The surface that the binder covered was built mostly from strands: the first strand of the target's chain and a neighboring sheet, where hydrophobic side chains lay among arginines, with loops around the rim. It belonged to a jacalin-type lectin domain-containing protein from the grass family, Poaceae.

The target's sequence was: MSMKVTKFGPWGGAGGDYRDVQVAPYRLVRLTIRSGDTVDGISFTYIGIDGLVYHMGHWGSDGGVPHEIHLGLLDFVMEISGTTGMWVSGISNVLRSLKITTLKRTYGPYGNPKAGIPFSFSVDGSDRITGFFVRAGFITDAIGVYVRHC

The starting design, a minibinder of 94 residues, was: QIKFELNFESEEEKEEYEKAMDLTYAILEKALDSGALKDPLDSDEEGPINVALYIFFSESDLPDGYRILETDKGEKIVSDAEYEKMMAEREAAQ

The predicted pose of the binder on its target:
């Protein structure tokens, strides 16, 4: 019998600084996405595989408008999607929009979904998206996910 | 790529692990709902959040559906469902 936590992504560019969790995520509890013309930043609260509660972020900047996602006991993130592309002249590929789909509902898209090239990642069965890692500076340059398998 | 793998010796061990994780969620939500714990999303501090110390003053501080079970090795927090299952198993063994 095994439980595994794996990483997928990231989607976006190579700018910014790498930001990650130190304890693999078991369950995502809350997520804030700040957005305007891009995804300006994120923060989240999760339960680690060690049974402890962690808060990560705020990664990126305080720009944009905050959007909070609160997950109930029976709810979970099953899809992350959005767009990546150039922002203002001279800035390489960044996260331009982000949409979070849970078992219960869809959140977003946040940012500018008409800009950039689409990406999508989803899980099925007993798999769940439980946490994130990014590259971020003034905005979110790239986002990746942790997936817990059964 | 795999970042963590935990192997359980049995389905029962896996179920106990999962129940402990559900209890952690329930404790966190009770602490947030009561206002005893500030919403971490409003904090500029990153890192671990100690929710365990908030709850352990009395049984009435536990989330609904949980209780304290006295054992020969001390007190244990169990769900009401776990308690009923344990009692039924003890009766069946008579």

The binder paired its own first strand with the target's, laid a long helix across the sheet, and ran a loop along the sheet's edge. Every structure and outcome here was computed, not measured.

The first step put tyrosine in place of Phe4, in the binder's first strand. The phenylalanine rested against target Met3 and Ile49 and shared a backbone hydrogen bond with Val5. The substitution left the design a far weaker binder in prediction. No reliable bound arrangement emerged, so we can only infer that the added hydroxyl suited those hydrophobic neighbors poorly.

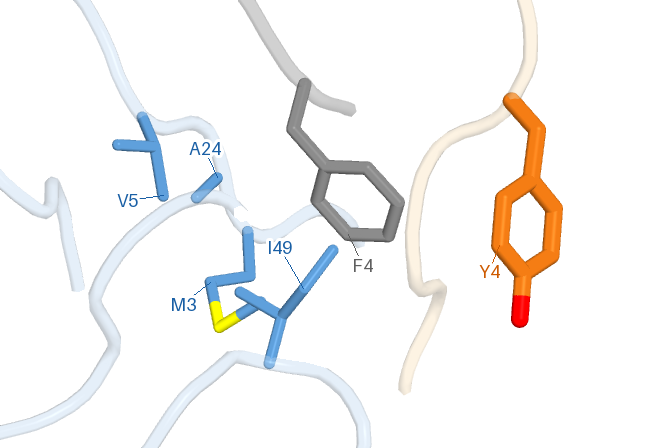
Tyrosine in place of Phe4 is overlaid on the earlier pose, with the old side chain gray, the new one orange, and target Met3, Val5, Ala24 and Ile49 blue. Dashes in these pictures mark polar contacts in a single prediction; a bond that most other predictions lack is treated as absent in the text.

Again from the starting design, the next step tried phenylalanine in place of Gln1, whose backbone was hydrogen-bonded to target Lys7. The predicted effect on binding was strongly unfavorable. The binder could not be placed with confidence, and a contact made only through backbone did not explain why.

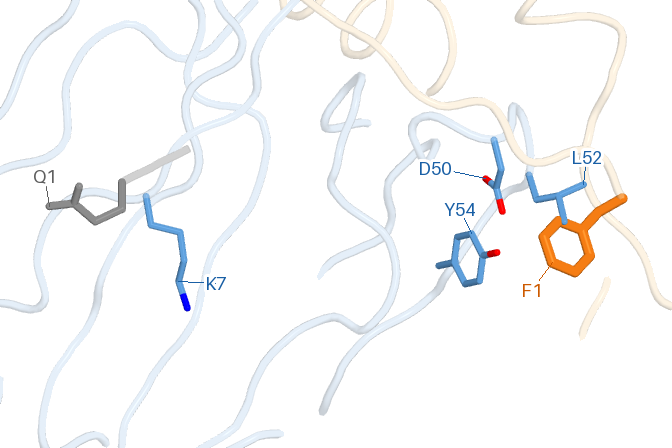
Phenylalanine in place of Gln1 is overlaid on the earlier pose, with target Lys7, Asp50, Leu52 and Tyr54.

Then came arginine in place of Glu46, in the binder's loop. The glutamate lay against target Met56 and Gly57, hydrogen-bonding to the Gly57 backbone and to Trp59. After this substitution, the modelled affinity was far lower. Arginine only grazed target Gly57, His58 and Asp62, and binder Pro40 and Gly47 lost their hydrogen bonds to target His55. The site probably needed a hydrogen-bond acceptor, which arginine's side chain could not supply.

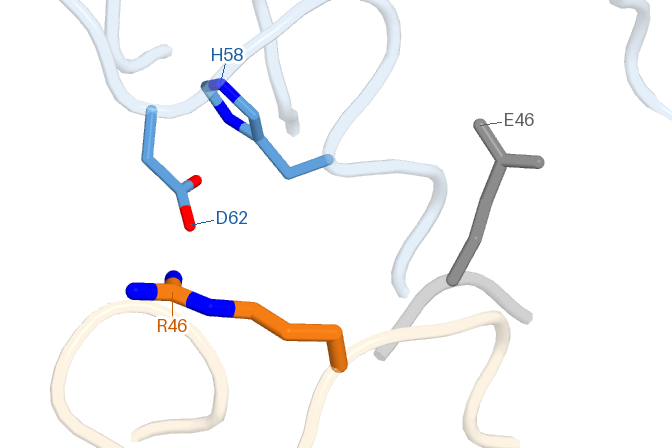
Arginine in place of Glu46 appears in the new pose, with target His58 and Asp62.

The fourth step combined isoleucine in place of Gln1, the backbone partner of target Lys7, with histidine in place of Glu45, a loop residue that brushed target His55. The computation gave much weaker binding. There was no dependable pose to inspect, and neither substitution could be blamed alone.

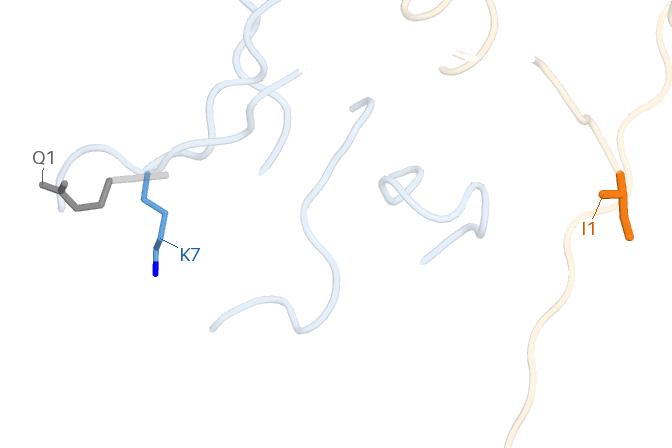
Isoleucine in place of Gln1 is overlaid on the earlier pose, beside target Lys7.

On the long helix, phenylalanine went in place of Glu29, which formed a salt bridge with target Arg30. That left a far weaker predicted binder. The ring settled against target Gly72 and Leu73, but this packing apparently could not repay the loss of the charge pair.

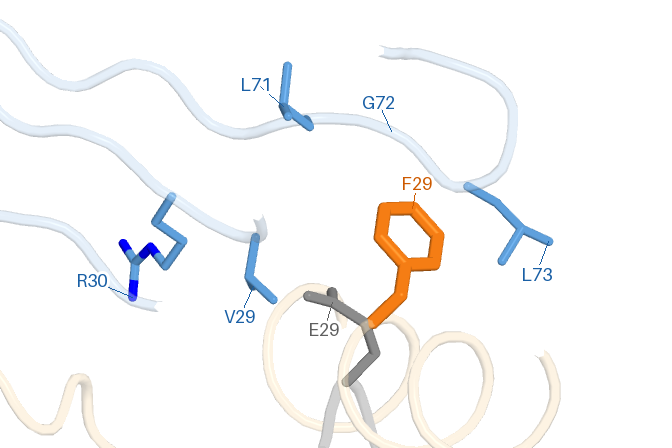
Phenylalanine in place of Glu29 is shown with target Arg30, Gly72 and Leu73.

The sixth step brought glutamate in place of Asn7, isoleucine in place of Met21 and aspartate in place of Glu46. On the strand, Asn7 had skimmed target Met1 and Ser2; on the helix, Met21 had touched target Tyr26 and Gly51; and Glu46 had held target Met56, Gly57 and Trp59. The predicted effect was favorable, and this became the running best.

Glu7 now met target Ser2, and Ile21 met target Tyr26 and Ile47. Asp46 kept both of the glutamate's hydrogen bonds and added a backbone hydrogen bond to target Gln22. The shorter acid may have fitted more snugly, though the credit belonged to the three together.

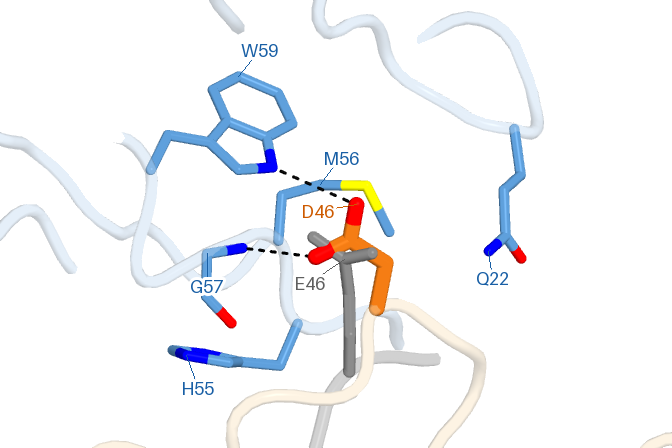
Aspartate in place of Glu46 is shown with target Gln22, Met56, Gly57 and Trp59.

Building on that, the next step put proline in place of Ile2 and asparagine in place of Lys3. In the running best, neither of these residues near the binder's tip had a lasting target contact. After the pair, the expected affinity was higher, and both were carried forward. Pro2 grazed target Lys7 and Tyr146, while Asn3 leaned on target Thr6. That contact, or proline's stiffening of a loose end, may have helped.

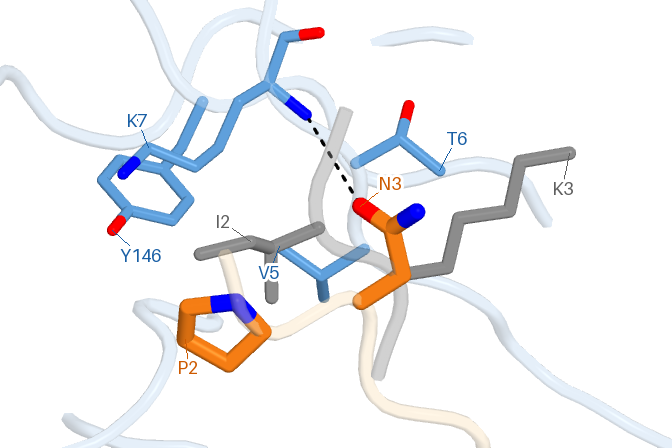
Proline and asparagine in place of Ile2 and Lys3 appear with target Thr6, Lys7 and Tyr146.

Next came methionine in place of Glu5, a strand residue hydrogen-bonded to target Ser2, and tyrosine in place of Leu32, a helix residue lying against target Arg30. Computed binding was essentially unaltered, and neither was kept. Met5 still touched target Ser2 but without the hydrogen bond, and Tyr32 gained one to target Thr45, while binder Asp33 lost a salt bridge to target Arg30. Gains and losses seemed to cancel.

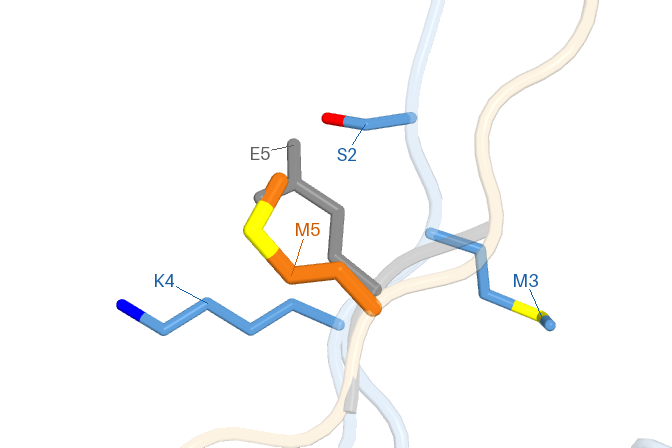
Methionine in place of Glu5 is shown with target Ser2, Met3 and Lys4.

The ninth step put glutamate in place of Tyr25 and isoleucine in place of both Thr71 and Glu75. From the helix, Tyr25 covered target Arg27, Val29, Gly72 and Leu73, hydrogen-bonding to the backbone of Leu71 and Leu73. The other two, in a later loop and strand, scarcely reached target Leu52. These left an about equally good binder in the model, so the running best stood. Glu25 formed a salt bridge with target Arg27 and Ile71 pressed on target Leu52, perhaps compensating for the missing ring.

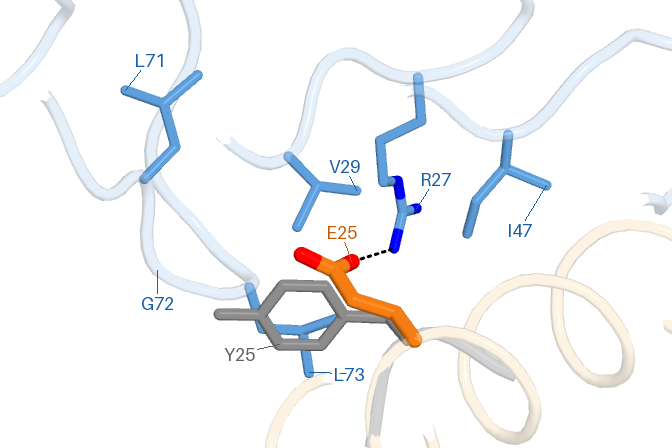
Glutamate in place of Tyr25 is shown with target Arg27, Val29, Ile47 and Leu73.

Then came phenylalanine in place of Leu6, arginine in place of Glu7 and serine in place of Asp33. On the strand, Leu6 touched target Met3 and Ile49, and Glu7 brushed target Met1 and Ser2; on the helix, Asp33 paired with target Arg30. The predicted effect was unfavorable. Both strand positions kept their contacts, but Ser33 had no stable partner, making the lost salt bridge a plausible, unproven cause.

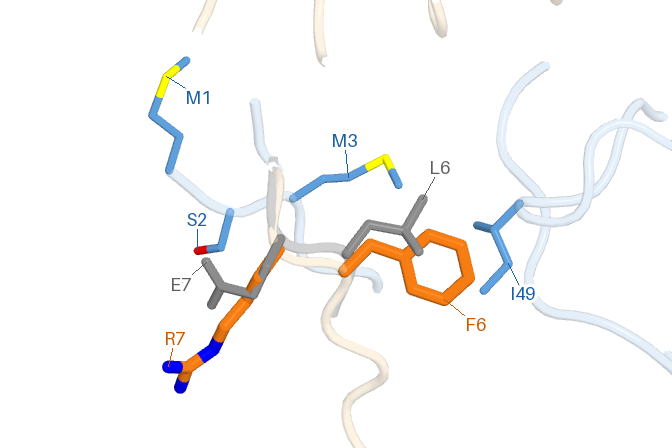
Phenylalanine and arginine in place of Leu6 and Glu7 appear with target Met1, Ser2, Met3 and Ile49.

Back in the loop, phenylalanine went in place of Asp46, which by now had a salt bridge to target Arg19 alongside its hydrogen bonds. Afterward, the computed affinity was far lower, and no trustworthy pose was found. A bulky, uncharged ring presumably could not sustain that polar network.

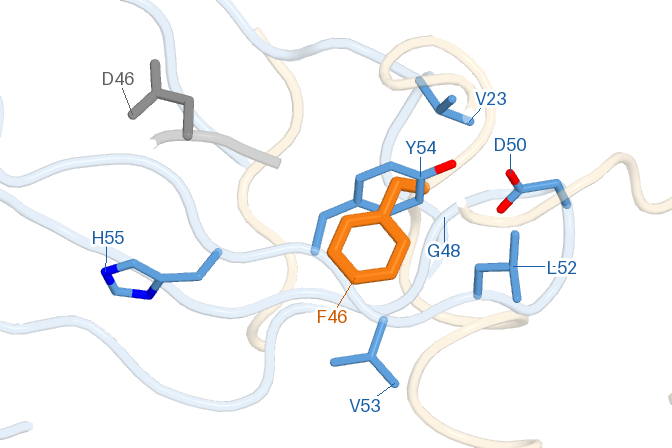
Phenylalanine in place of Asp46 is overlaid on the earlier pose, with target Val23, Val53, Tyr54 and His55.

The twelfth step put histidine in place of Phe4, then resting on target Ala24 and Ile49, and arginine in place of Lys14, which reached from the helix to target Met1. The calculation showed about the same binding, and the running best stayed. His4 retained target Ala24 and the backbone bond to Val5, while Arg14 only skimmed target Ser2 and Cys150. Since a polar ring was tolerated here, tyrosine's earlier trouble may have owed more to length than to polarity.

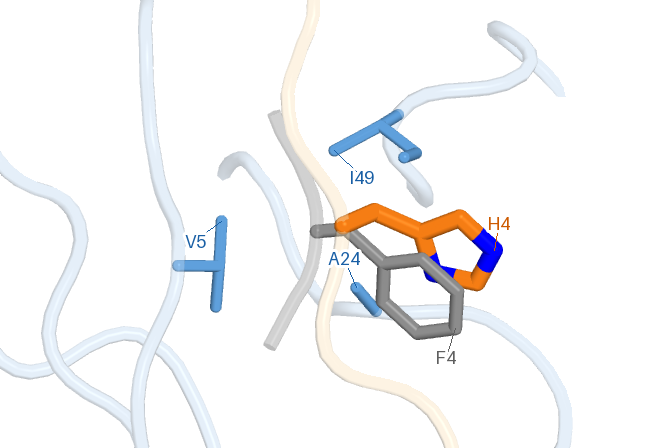
Histidine in place of Phe4 is shown with target Val5, Ala24 and Ile49.

Two helix substitutions followed: glutamate in place of Lys14, which touched target Met1, and serine in place of Asp22, which touched target Leu73. They left a much weaker predicted binder, with no convincing placement. Asp22 had paired with target Arg27 in some models, so losing that option may have mattered, but so may the charge reversal at binder position 14.

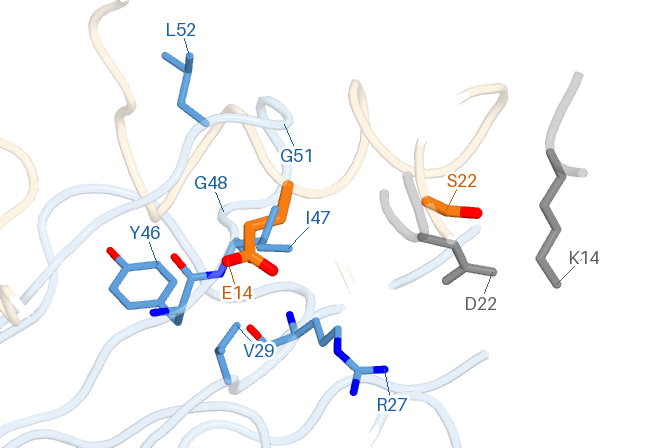
Glutamate and serine in place of Lys14 and Asp22 are overlaid on the earlier pose, with target Arg27, Val29 and Ile47.

The same helix then received aspartate in place of Glu16, arginine in place of Tyr17 and phenylalanine in place of Tyr25. Glu16 had no regular partner, Tyr17 lay on target Tyr26 and bonded to the target's Ile49 backbone, and Tyr25 bonded to the backbone of target Leu71 and Leu73. The modelled effect was severely unfavorable, and the pose uncertain. Both tyrosine hydroxyls were gone, but because Tyr25 had been replaced before without net cost, suspicion fell more on the loss of Tyr17.

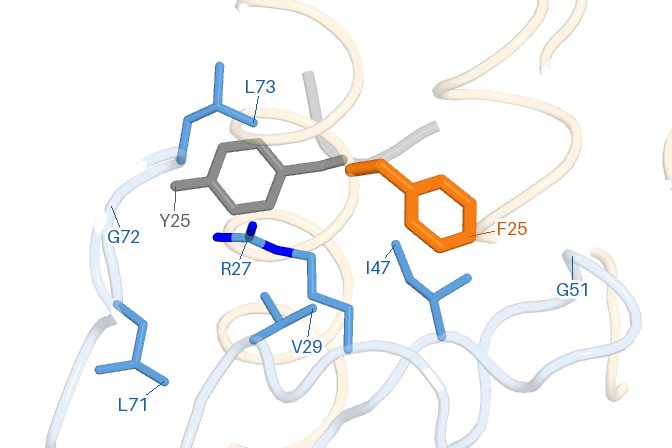
Phenylalanine in place of Tyr25 is overlaid on the earlier pose, with target Arg27, Val29, Leu71 and Leu73.

The fifteenth step put valine in place of Pro40, in the binder's second helix, where proline touched target His55 and made a backbone hydrogen bond to it. After this substitution, the predicted affinity was higher, giving a new running best. Valine itself held no persistent contact, but neighboring Leu41 now lay against target His55, and binder Leu28 reached target Thr45. Removing the rigid proline may have let its neighbors settle better.

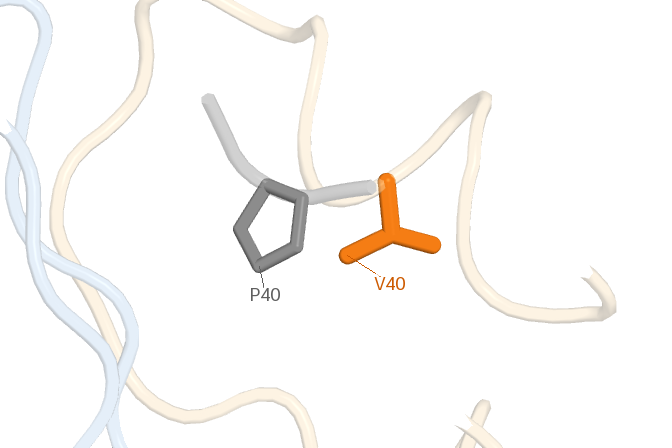
Valine in place of Pro40 appears in the new pose, with no target residue near enough to draw.

Next came glutamate in place of Ala36, phenylalanine in place of Glu75 and glutamine in place of Lys76. Ala36, in the second helix, had no firm contact. In the third strand, Glu75 grazed target Leu52, while Lys76 rested on it and bonded to the backbone of target Asp50. Computed binding was far weaker. Gln76 kept the hydrogen bond but lost the packing, and the other two gained nothing. Such modest shifts did not explain so large a drop.

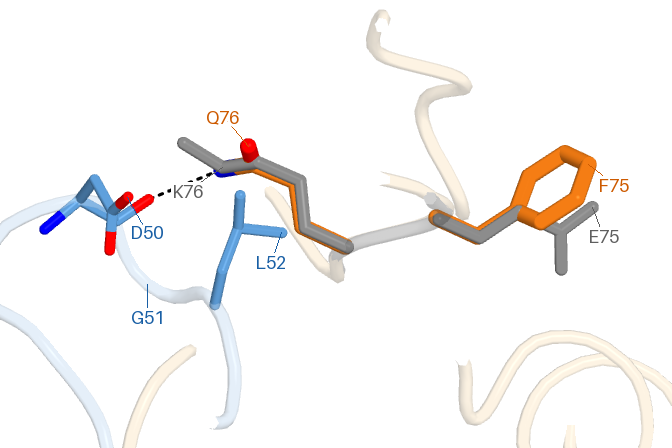
Phenylalanine and glutamine in place of Glu75 and Lys76 appear with target Asp50, Gly51 and Leu52.

Another step put tyrosine in place of Glu29, the salt-bridge partner of target Arg30, and asparagine in place of Leu41, which lay against target His55. This left a far weaker binder by prediction. Asn41 touched target Arg30 and hydrogen-bonded to His55, while Tyr29 turned to target Leu71, Gly72 and Leu73. That echoed the earlier phenylalanine, again suggesting that the salt bridge mattered.

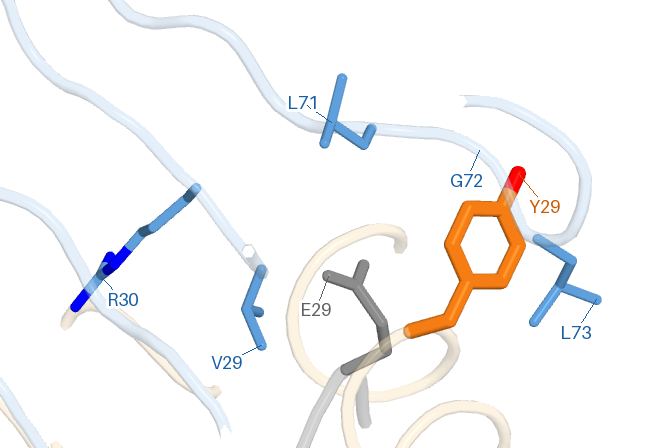
Tyrosine in place of Glu29 is shown with target Arg30, Leu71, Gly72 and Leu73.

The loop then received histidine in place of Asp46, which engaged target Arg19, Gln22, Met56, Gly57 and Trp59, and methionine in place of Gly47, whose backbone paired with target His55. The expected effect on binding was strongly unfavorable. Neither new residue kept a hold on the target. Losing the acid probably contributed, and a side chain at position 47 may also have distorted the loop.

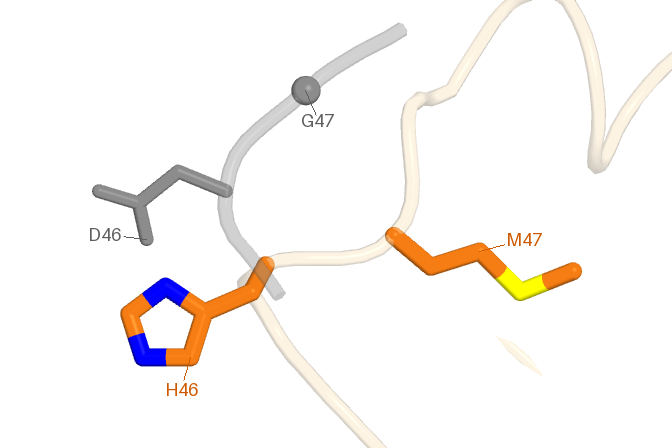
Histidine and methionine in place of Asp46 and Gly47 appear in the new pose, with no target residue near enough to draw.

The best design overall was therefore the one from the fifteenth step, carrying Pro2, Asn3, Glu7, Ile21, Val40 and Asp46. It was predicted to bind far better than the start, with a confidently modelled interface.

Its sequence was: QPNFELEFESEEEKEEYEKAIDLTYAILEKALDSGALKDVLDSDEDGPINVALYIFFSESDLPDGYRILETDKGEKIVSDAEYEKMMAEREAAQ

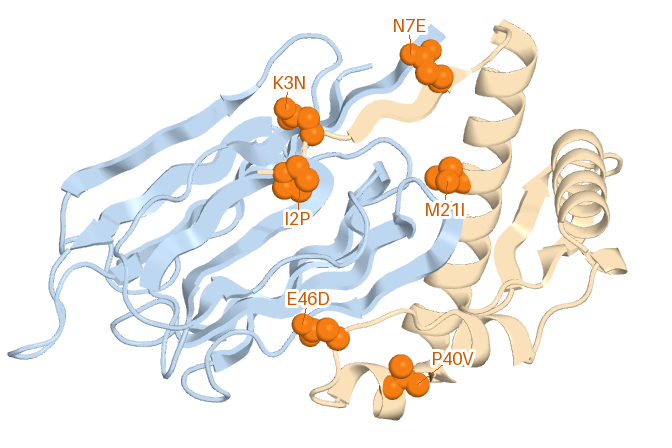
The whole final complex shows the target in pale blue, the binder in pale orange, and the side chains changed from the start as orange spheres.

So what did this target want from a binder? Most clearly, the predictions favored acids facing its arginines. Binder position 46 did best with a carboxylate, finally an aspartate, that could reach target Arg19, Gly57 and Trp59. Along the helix, binder Glu29 and Asp33 paired with target Arg30, and binder Asp22 with target Arg27, although only Glu29 was tested alone.

The favored designs also paired backbones in two places: binder residues 4, 6 and 8 along the target's first strand, and binder Gly47 and Ile49 along target His55 and Val53. Between them, binder Tyr17, Ile21 and Leu28 covered the hydrophobic patch of target Tyr26, Val29, Ile47 and Val53. Binder position 40 did better with valine than proline. In company with other substitutions, position 4 accepted histidine as well as phenylalanine, and position 25 glutamate as well as tyrosine.

The predictions argued against basic or aromatic side chains at binder position 46, aromatic rings at 29, tyrosine at 4 and, less explicably, large hydrophobic residues at 1. Above all, they disfavored trading a well-placed acid for extra bulk.